The target is a STAS/SEC14 domain-containing protein from Hymenobacter, and the sequence used here may be one domain of it. The site runs from a largely nonpolar helix and its adjoining loop across a strand to another helix.

Target sequence: MNHFSSPYLTIDYLAEPRILVGRWWRSVMPFELHRGYAALLNAAVSRRCRFWLVDLSTRAGGVDAADVQWMLSDFFPQLPARLKRPAYLAYLMAPHQLAGVLANPGIPALTYFDGRPYRIERFTTQADALEWLQHCRQQDARARRRKTAPQ

The starting design is a 64-residue minibinder with two helices: MTEEEEEEAEENAREVRQIRKALREIYASGDNSPETKRRMDRLLKSYNRLRRGLRRAQRKREES

Folding the sequences together gives this model.
């Protein structure tokens, strides 16, 4: 079992419903952020899992725009190179975290991700996040069948 | 997608932008009153509803 655990990040793979779960427990320094996301991506590659729940909801504080900029410039581009197929990341946030994200001009709107080989969505309930990941899986599988179907 | 469904998605996208603007204004005001917190909660509920609609519209585009 590829299991990462530290004071700031726990990584688990749920075989049912085949989802990689990363739970961030506190605010982190840049080296912890980089190490944690590297571990999350390594686990995703090992499990061949492109459907992630990234839970920020229990950590104190808001979403840091500098962390988002690192993710945009350095982390997210690694997803297509390492996973080879589209990845789907459901971010689970407390309401105050989501409000801060929406209010921060340094954090892009979700339309910034249109057309990218990965998708990001933000949620305040785990039920909605898991439902979205299930729909993504169904749609991803449907798209694969259409690509391989004869005319 | 029908023309009506495209227009609804565009309206939902405009409403999402308006919610972001409203939240920015609340943050700039520094108002932490219970009334403002309740307004933020209502804005978030509306955002979540609009996002569900926008995600559904995107799925329909991809299916067509």
């Amino acid at each position: 079992m590829n299991h990462f655990s530290s004071p700031y990040l726990t990584i688990d793979y749920l075989a049912e419903p085949r989802i990689l779960v990363g739970r961030w427990w506190r605010s982190v320094m840049p080296f912890e952020l980089h190490r944690g996301y590297a571990a999350l991506l390594n686990a995703a590659v090992s499990r061949r899992c492109r459907f992630w729940l990234v839970d920020l909801s229990t950590r104190a504080g808001g979403v840091d725009a500098a962390d988002v900029q690192w993710m945009l410039s350095d982390f997210f581009p690694q997803l297509p190179a390492r996973l080879k197929r589209p990845a789907y990341l459901a971010y689970l946030m407390a309401p105050h975290q989501l409000a801060g994200v929406l209010a921060n001009p340094g954090i892009p709107a979700l339309t910034y991700f249109d057309g990218r080989p990965y998708r990001i969505e933000r949620f305040t309930t785990q039920a909605d996040a898991l439902e979205w990941l299930q729909h993504c899986r169904q749609q991803d599988a449907r798209a694969r069948r259409r690509k391989t179907a004869p005319q | 997608m029908t023309e009506e469904e495209e227009e609804e998605a565009e309206e939902n996208a405009r409403e999402v932008r308006q919610i972001r603007k409203a939240l920015r204004e609340i943050y700039a005001s520094g108002d932490n009153s219970p009334e403002t917190k309740r307004r933020m909660d209502r804005l978030l509920k509306s955002y979540n509803r609009l996002r569900r609609g926008l995600r559904r519209a995107q799925r329909k585009r991809e299916e067509s």

All structures and outcomes here are computed rather than measured, so every statement about binding is a prediction. Each candidate makes one change to the template, the best design so far, and is compared with it.

## Tyr27 to alanine

What happens when Y27A removes an aromatic ring from the binder's first helix?

The candidate ranks worse, so the starting design remains the template. Tyr27 lies against the target's Ala99, Gly100 and Ala103 and hydrogen-bonds to the Gly100 backbone, whereas alanine makes no lasting contact. Such small target residues leave a shallow surface that probably needs a large side chain to cover it.

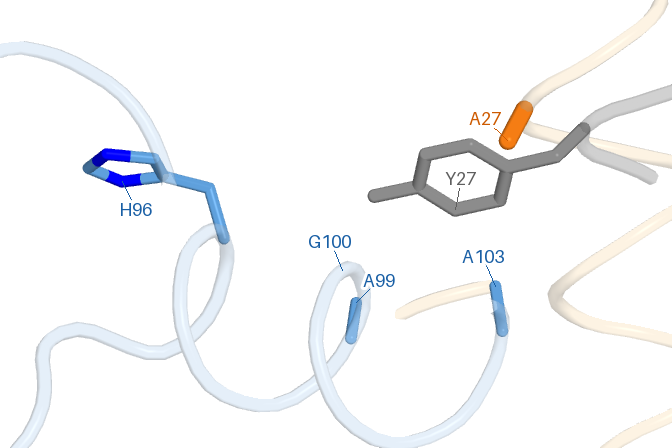
Y27A is shown by Ala99, Gly100 and Ala103, with the old side chain gray, the new one orange and target residues blue. Dashes in these pictures mark polar contacts in a single prediction; the text counts only contacts that most of the models share.

## Arg20 to leucine

How does R20L, also in the first helix, affect the design?

It is predicted to bind far worse. Arg20 hydrogen-bonds to the backbone of the target's Leu102 and Ile107 and rests against Leu102 and Ala109. Leucine keeps only the Leu102 contact. Backbone carbonyls accept hydrogen bonds, and a shorter, nonpolar side chain has none to offer, which may explain the drop.

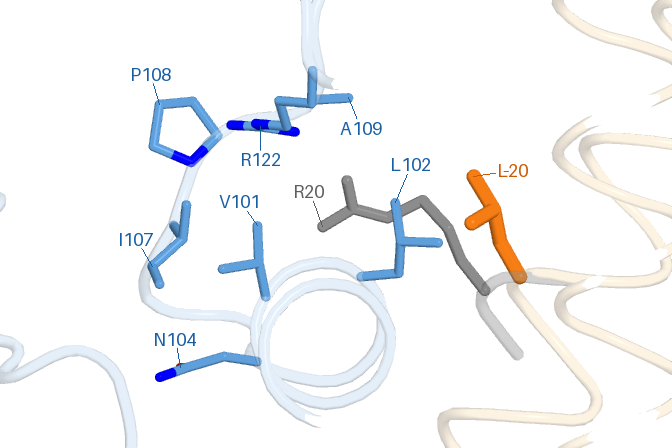
R20L appears beside the target's Leu102, Ile107 and Ala109.

## Leu23 to lysine

What follows when L23K puts a charge on the first helix?

The candidate scores far below the template. Leu23 nestles against the target's Leu102 and Ala103, but with lysine the model cannot place the binder reliably. There are no new contacts to read, though burying a charge against nonpolar residues is a plausible cost.

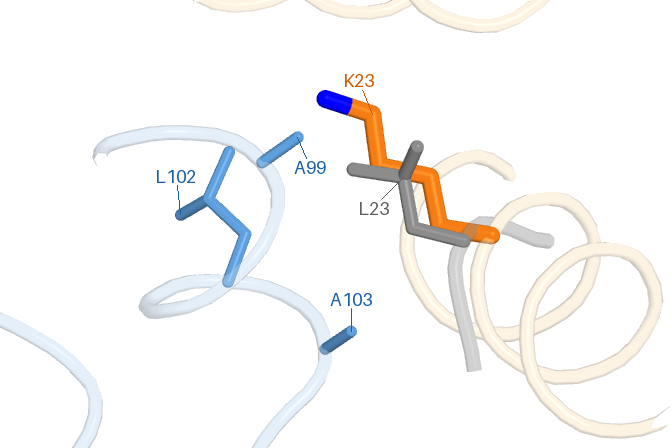
L23K is laid onto the earlier design's pose, near the target's Ala99, Leu102 and Ala103.

## Arg55 to valine

In the binder's second helix, what does R55V do?

This change is expected to hurt badly. Arg55 forms a salt bridge with the target's Glu121 and lies along Glu121, Phe123 and Trp132. The valine variant yields no dependable binding arrangement. Short and uncharged, valine presumably supplies neither the reach nor the charge pairing.

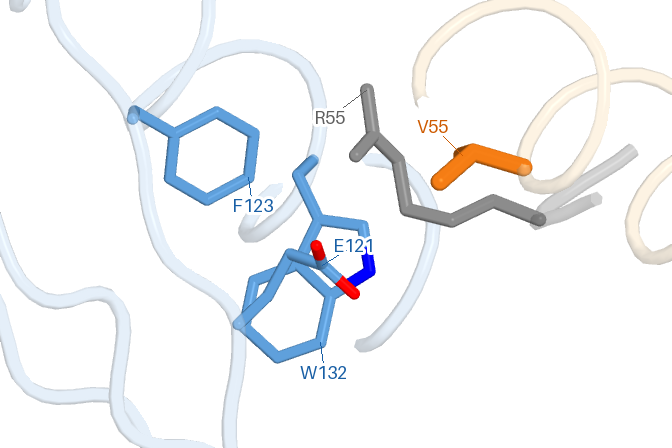
R55V is drawn with the target's Glu121, Phe123 and Trp132.

## Arg55 to tyrosine

How does an aromatic ring fare at the same position, in R55Y?

It ranks far worse. Tyrosine touches the target's Trp132 but gives up Phe123 and all contact with Glu121, including the salt bridge. Meeting one ring with another apparently cannot make up for those losses.

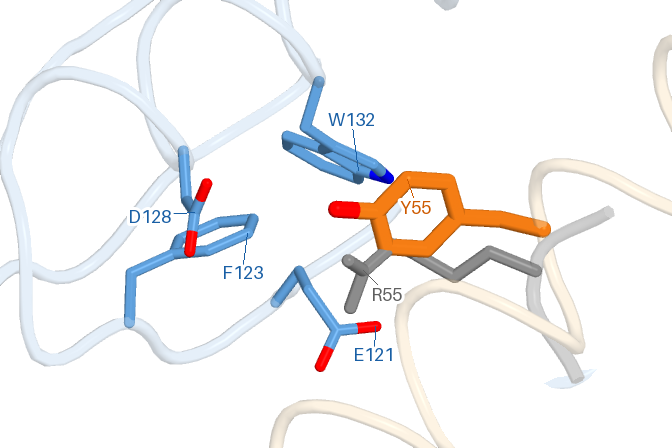
The target's Glu121, Phe123 and Trp132 are shown around R55Y.

## Arg24 to tryptophan

What comes of placing a bulky ring on the first helix with R24W?

The candidate is predicted to bind much worse. Arg24 rests on the target's Ala103, and tryptophan keeps that contact while adding Pro105 in the loop. The contacts do not explain the result, and they show that touching more of the target is no guarantee of improvement.

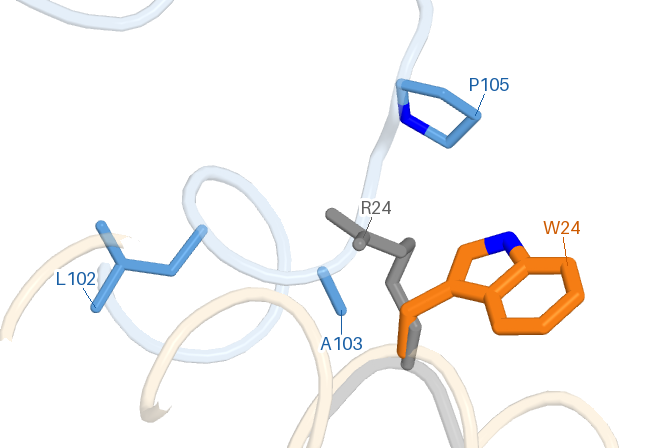
R24W is shown near the target's Leu102, Ala103 and Pro105.

## Met40 to alanine

What is the effect of trimming a second-helix side chain with M40A?

The design scores below the template. Met40 only grazes the target's Ala99, and alanine has no persistent contact. The binder's Leu44 also loses Ala99, and its Glu63 loses a salt bridge to the target's Arg142. Methionine may therefore matter by supporting nearby packing.

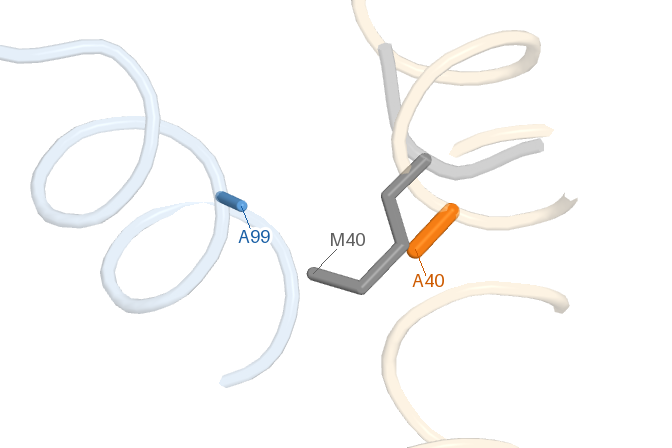
M40A appears with the target's Ala99.

## Arg55 to glutamine

How does R55Q, with its neutral polar side chain, compare?

It scores far below the template. Glutamine still touches the target's Glu121 and Trp132, but a hydrogen bond replaces the Glu121 salt bridge and the Phe123 contact goes. The binder's Asn48 also loses its hydrogen bond to the target's Thr124, and the Glu63 salt bridge breaks. A neutral donor seems a poor substitute for arginine.

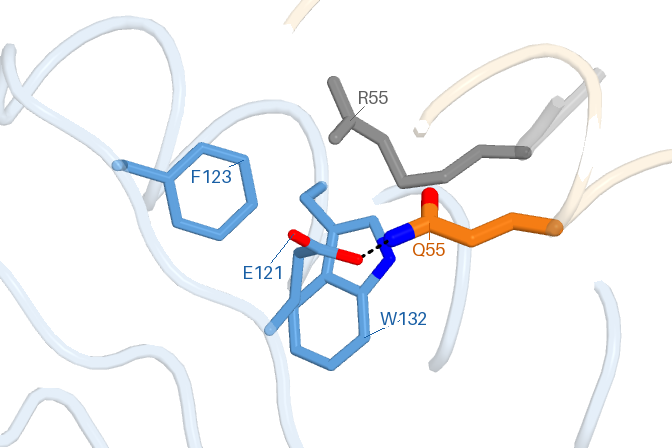
R55Q is drawn beside the target's Glu121, Phe123 and Trp132.

## Arg59 to lysine

What happens when R59K swaps one positive residue for another late in the second helix?

The swap is expected to hurt. Arg59 contacts the target's Gln139, including through a backbone hydrogen bond, while lysine lies against His135 instead. The binder's Glu62 trades its salt bridge with the target's Arg119 for contacts with His135 and Gln139, Glu63 loses its salt bridge, and Arg51 leaves the target's Leu110. With so much rearranged, no single loss can be blamed.

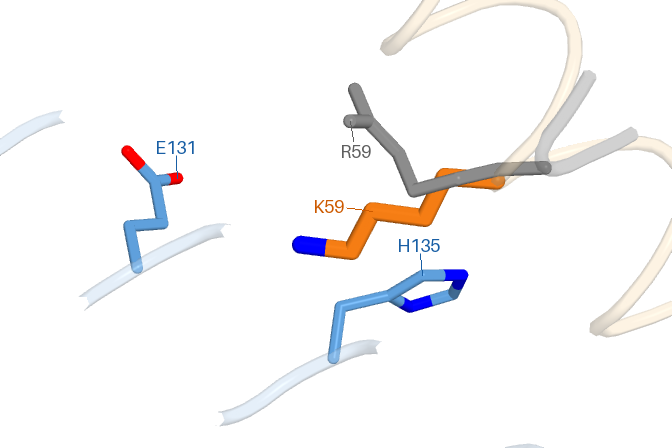
R59K is shown by the target's Glu131 and His135, with the old binder laid onto the new pose.

## Arg55 to isoleucine

Where does the branched, nonpolar side chain of R55I leave the design?

It ranks far worse. Isoleucine reaches the target's Glu121 and Trp132, but misses Phe123 and cannot form a salt bridge. Setting hydrocarbon beside an acidic group, with no compensating charge, is probably unfavorable.

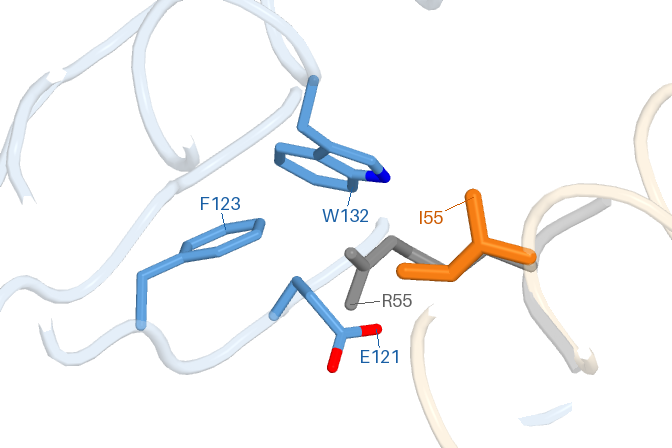
R55I appears among the target's Glu121, Phe123 and Trp132.

## Arg51 to lysine

One helical turn earlier, what does R51K do?

The candidate is predicted to bind far worse. Like arginine, lysine touches the target's Leu110 and pairs with Glu121, and it adds a hydrogen bond to the Arg122 backbone. The binder's Arg55 stops packing against Glu121, and the Glu63 salt bridge disappears. Lysine's own contacts do not account for the drop, though a disturbed Arg55 might contribute.

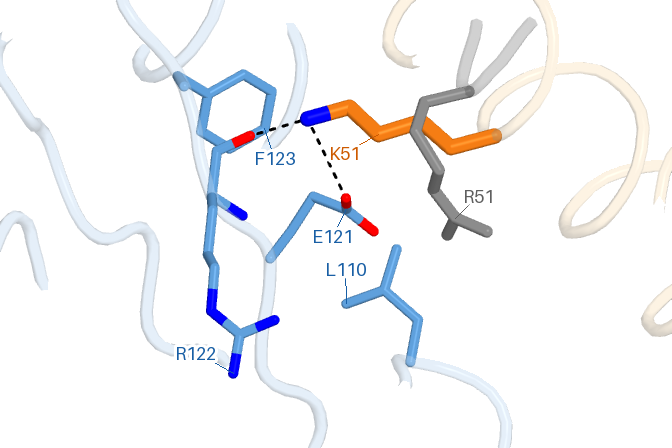
R51K is drawn with the target's Leu110, Glu121 and Arg122.

## Arg55 to lysine

How does R55K, which keeps the positive charge, perform?

It scores below the template by a large margin. Lysine retains the salt bridge to the target's Glu121 but loses Phe123 and Trp132. The binder's Asn48, Arg52 and Glu63 also lose polar contacts. Charge alone appears insufficient: arginine's long side chain and flat tip can pair with the acid while also lying against aromatic rings.

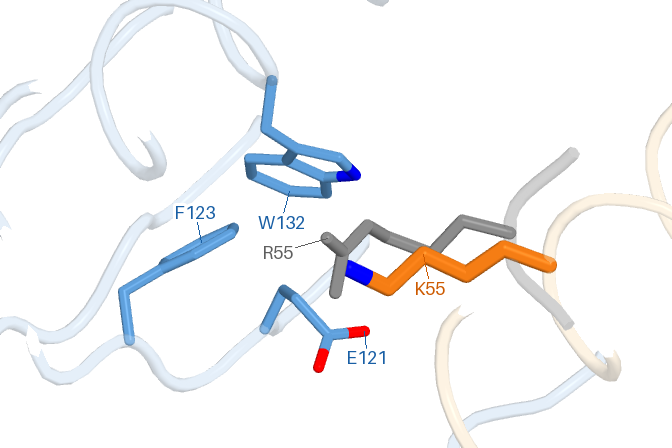
The target's Glu121, Phe123 and Trp132 are shown with R55K.

## Arg24 to glutamate

What results from reversing a charge on the first helix with R24E?

The reversal is expected to hurt greatly. The binder is modelled in a different pose, where Glu24 touches the target's Phe31 and forms a salt bridge with Arg35, rather than resting on Ala103. That new pairing evidently does not compensate for the original fit. Both replacements at position 24 remove a positive charge, but whether that is the cause is unclear.

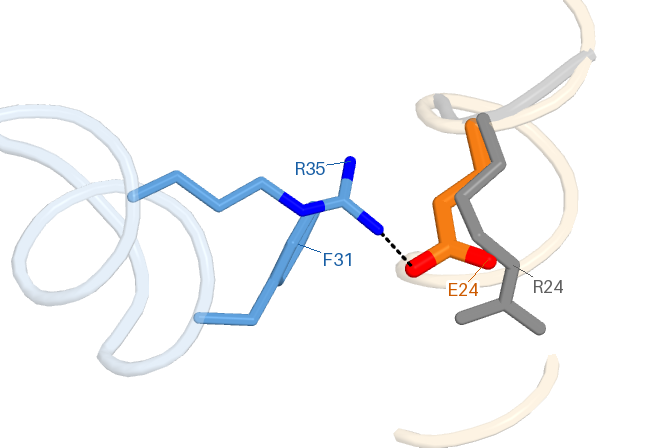
R24E is shown by the target's Phe31 and Arg35, with the old binder laid onto the new pose.

## Asn48 to phenylalanine

What happens when N48F exchanges a polar group in the second helix for a ring?

The candidate ranks better and becomes the template. Asn48 hydrogen-bonds to the target's Thr124, whereas phenylalanine fits against Leu98, Phe123 and Thr124. The ring probably buries nonpolar surface between the target's helix and strand.

The binder's Gln58 also gains contact with the target's Asp114. The improvement comes even though Arg55 leaves the target's Phe123, and Arg52 and Glu63 lose their salt bridges to the target's Asp128 and Arg142.

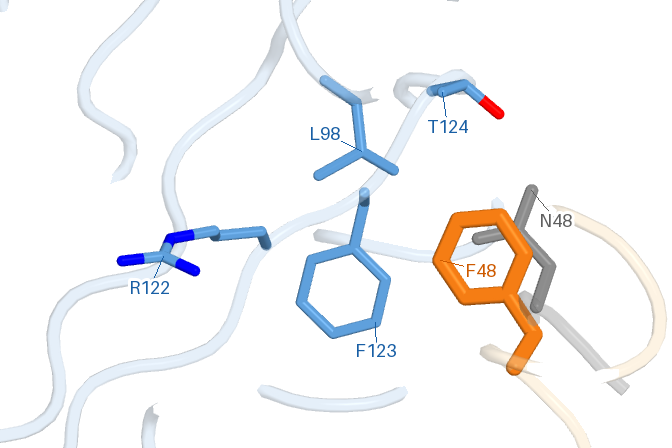
N48F appears beside the target's Leu98, Phe123 and Thr124.

## Lysine at 55, with Phe48

How does R55K fare on the template carrying N48F?

It is again predicted to bind far worse. In this template, Arg55 pairs with the target's Glu121 and lies against Trp132. Lysine still touches Glu121 but has neither the salt bridge nor the Trp132 contact. The binder's Arg51 packs against Glu121 as well, apparently without making good the loss.

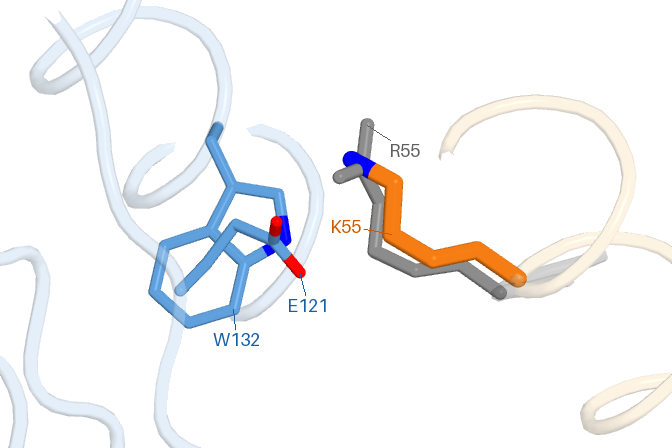
R55K is drawn with the target's Glu121 and Trp132.

## Tyrosine at 55, with Phe48

What does R55Y do on that same template?

The candidate ranks far worse. Tyrosine again keeps the target's Trp132 and loses Glu121, and the binder's Gln58 comes away from the target's Asp114. Taken together, the substitutions at position 55 suggest that it needs both the charge pairing and the aromatic contact.

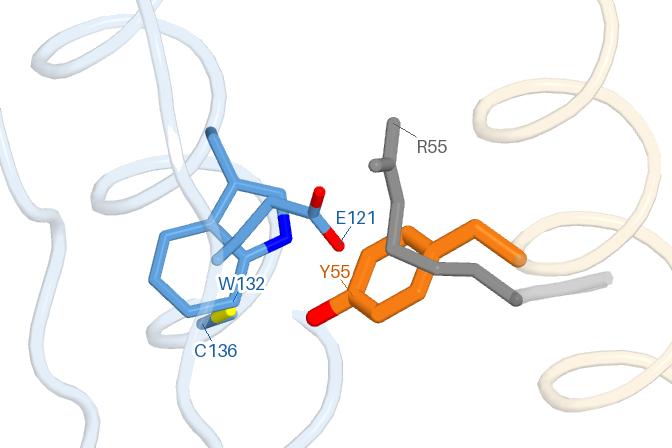
R55Y is shown near the target's Glu121, Trp132 and Cys136.

## Leu44 to threonine

What is the effect of a smaller, polar residue in the second helix, as in L44T?

It is expected to hurt severely. Leu44 sits against the target's Pro95 and Leu98, and with threonine no trustworthy placement of the binder emerges. A shorter side chain bearing a hydroxyl is likely a poor match for this nonpolar patch.

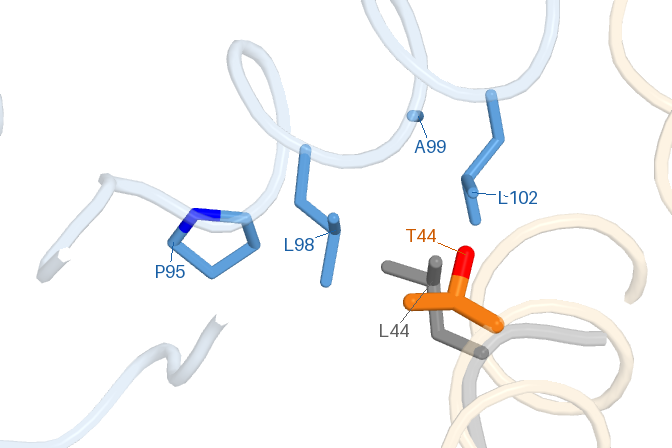
L44T is laid onto the earlier design's pose, by the target's Pro95, Leu98 and Ala99.

## Tyr27 to phenylalanine

What happens when Y27F removes just the hydroxyl from the first helix's tyrosine?

The candidate scores above the template and replaces it, carrying N48F along. Phenylalanine keeps the contacts with the target's Ala99, Gly100 and Ala103, while giving up the hydrogen bonds Tyr27 makes in this template to the His96 and Gly100 backbone. Since alanine ranks worse here, the ring seems to be what matters. The hydroxyl may cost more to strip of water than its bonds repay.

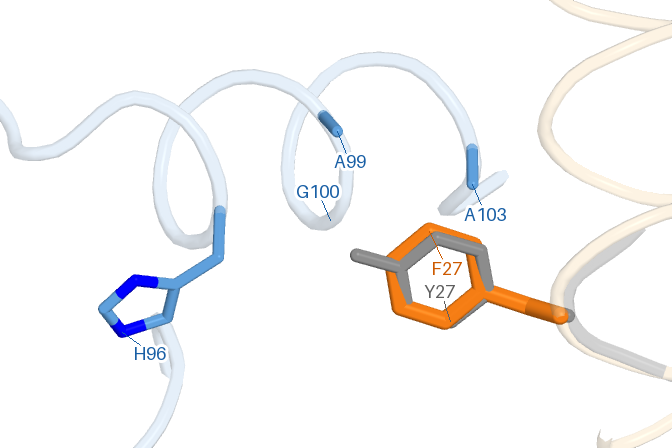
Y27F appears with the target's His96, Ala99, Gly100 and Ala103.

## Arg20 to tyrosine

How does R20Y compare with the template carrying Y27F/N48F?

It ranks worse, and the template stays. Tyrosine preserves the contacts with the target's Leu102 and Ala109, but not arginine's hydrogen bonds to the backbone of Leu102, Asn104 and Ile107. Leucine also lacks backbone bonds at this position, which suggests that packing alone is not enough.

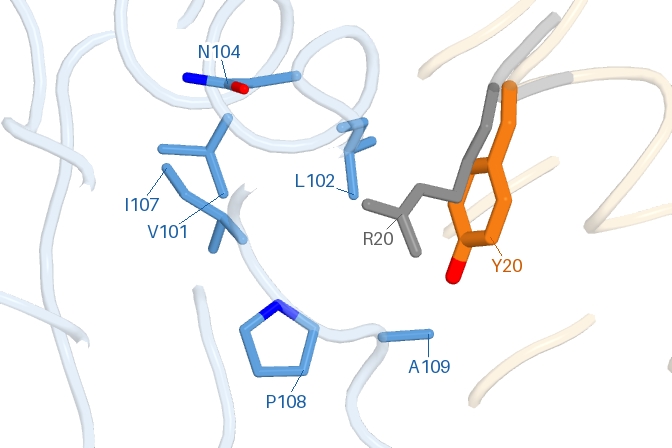
R20Y is drawn beside the target's Leu102, Asn104, Ile107 and Ala109.

## What the predictions favor

The best design overall carries Y27F/N48F. It is predicted to bind better than the starting design, and its interface is modelled with confidence.

Its sequence is: MTEEEEEEAEENAREVRQIRKALREIFASGDNSPETKRRMDRLLKSYFRLRRGLRRAQRKREES

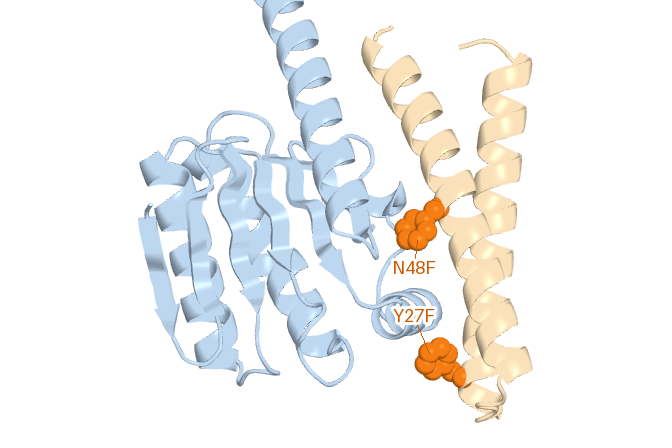
The whole final complex shows the target in pale blue, the binder in pale orange and the Y27F/N48F side chains as orange spheres.

The predictions favor substantial nonpolar side chains along the target's Pro95 to Ala103 helix. The binder's Leu23 covers Ala99, Leu102 and Ala103, Phe27 lies over Ala99, Gly100 and Ala103, and Leu44 meets Pro95, Leu98 and Ala99. Phe48 extends this surface to the target's Phe123 and Thr124. At positions 27 and 48, phenylalanine ranks above the hydrogen-bonding residue it replaces.

Around that patch, the predictions favor arginine. The binder's Arg20 bonds to the backbone of the target's loop and helix end, while Arg51 and Arg55 both pair with the target's Glu121, resting on Leu110 and Trp132 respectively. Arg24 and Arg59 also rank above their replacements, for less clear reasons.

The changes to avoid are a charge at binder position 23, a small polar residue at 44, alanine at 27 or 40, and tryptophan or glutamate at 24. Leucine and tyrosine fall short at 20, as does lysine at 51 or 59, and every replacement tried for Arg55 is predicted to bind far worse.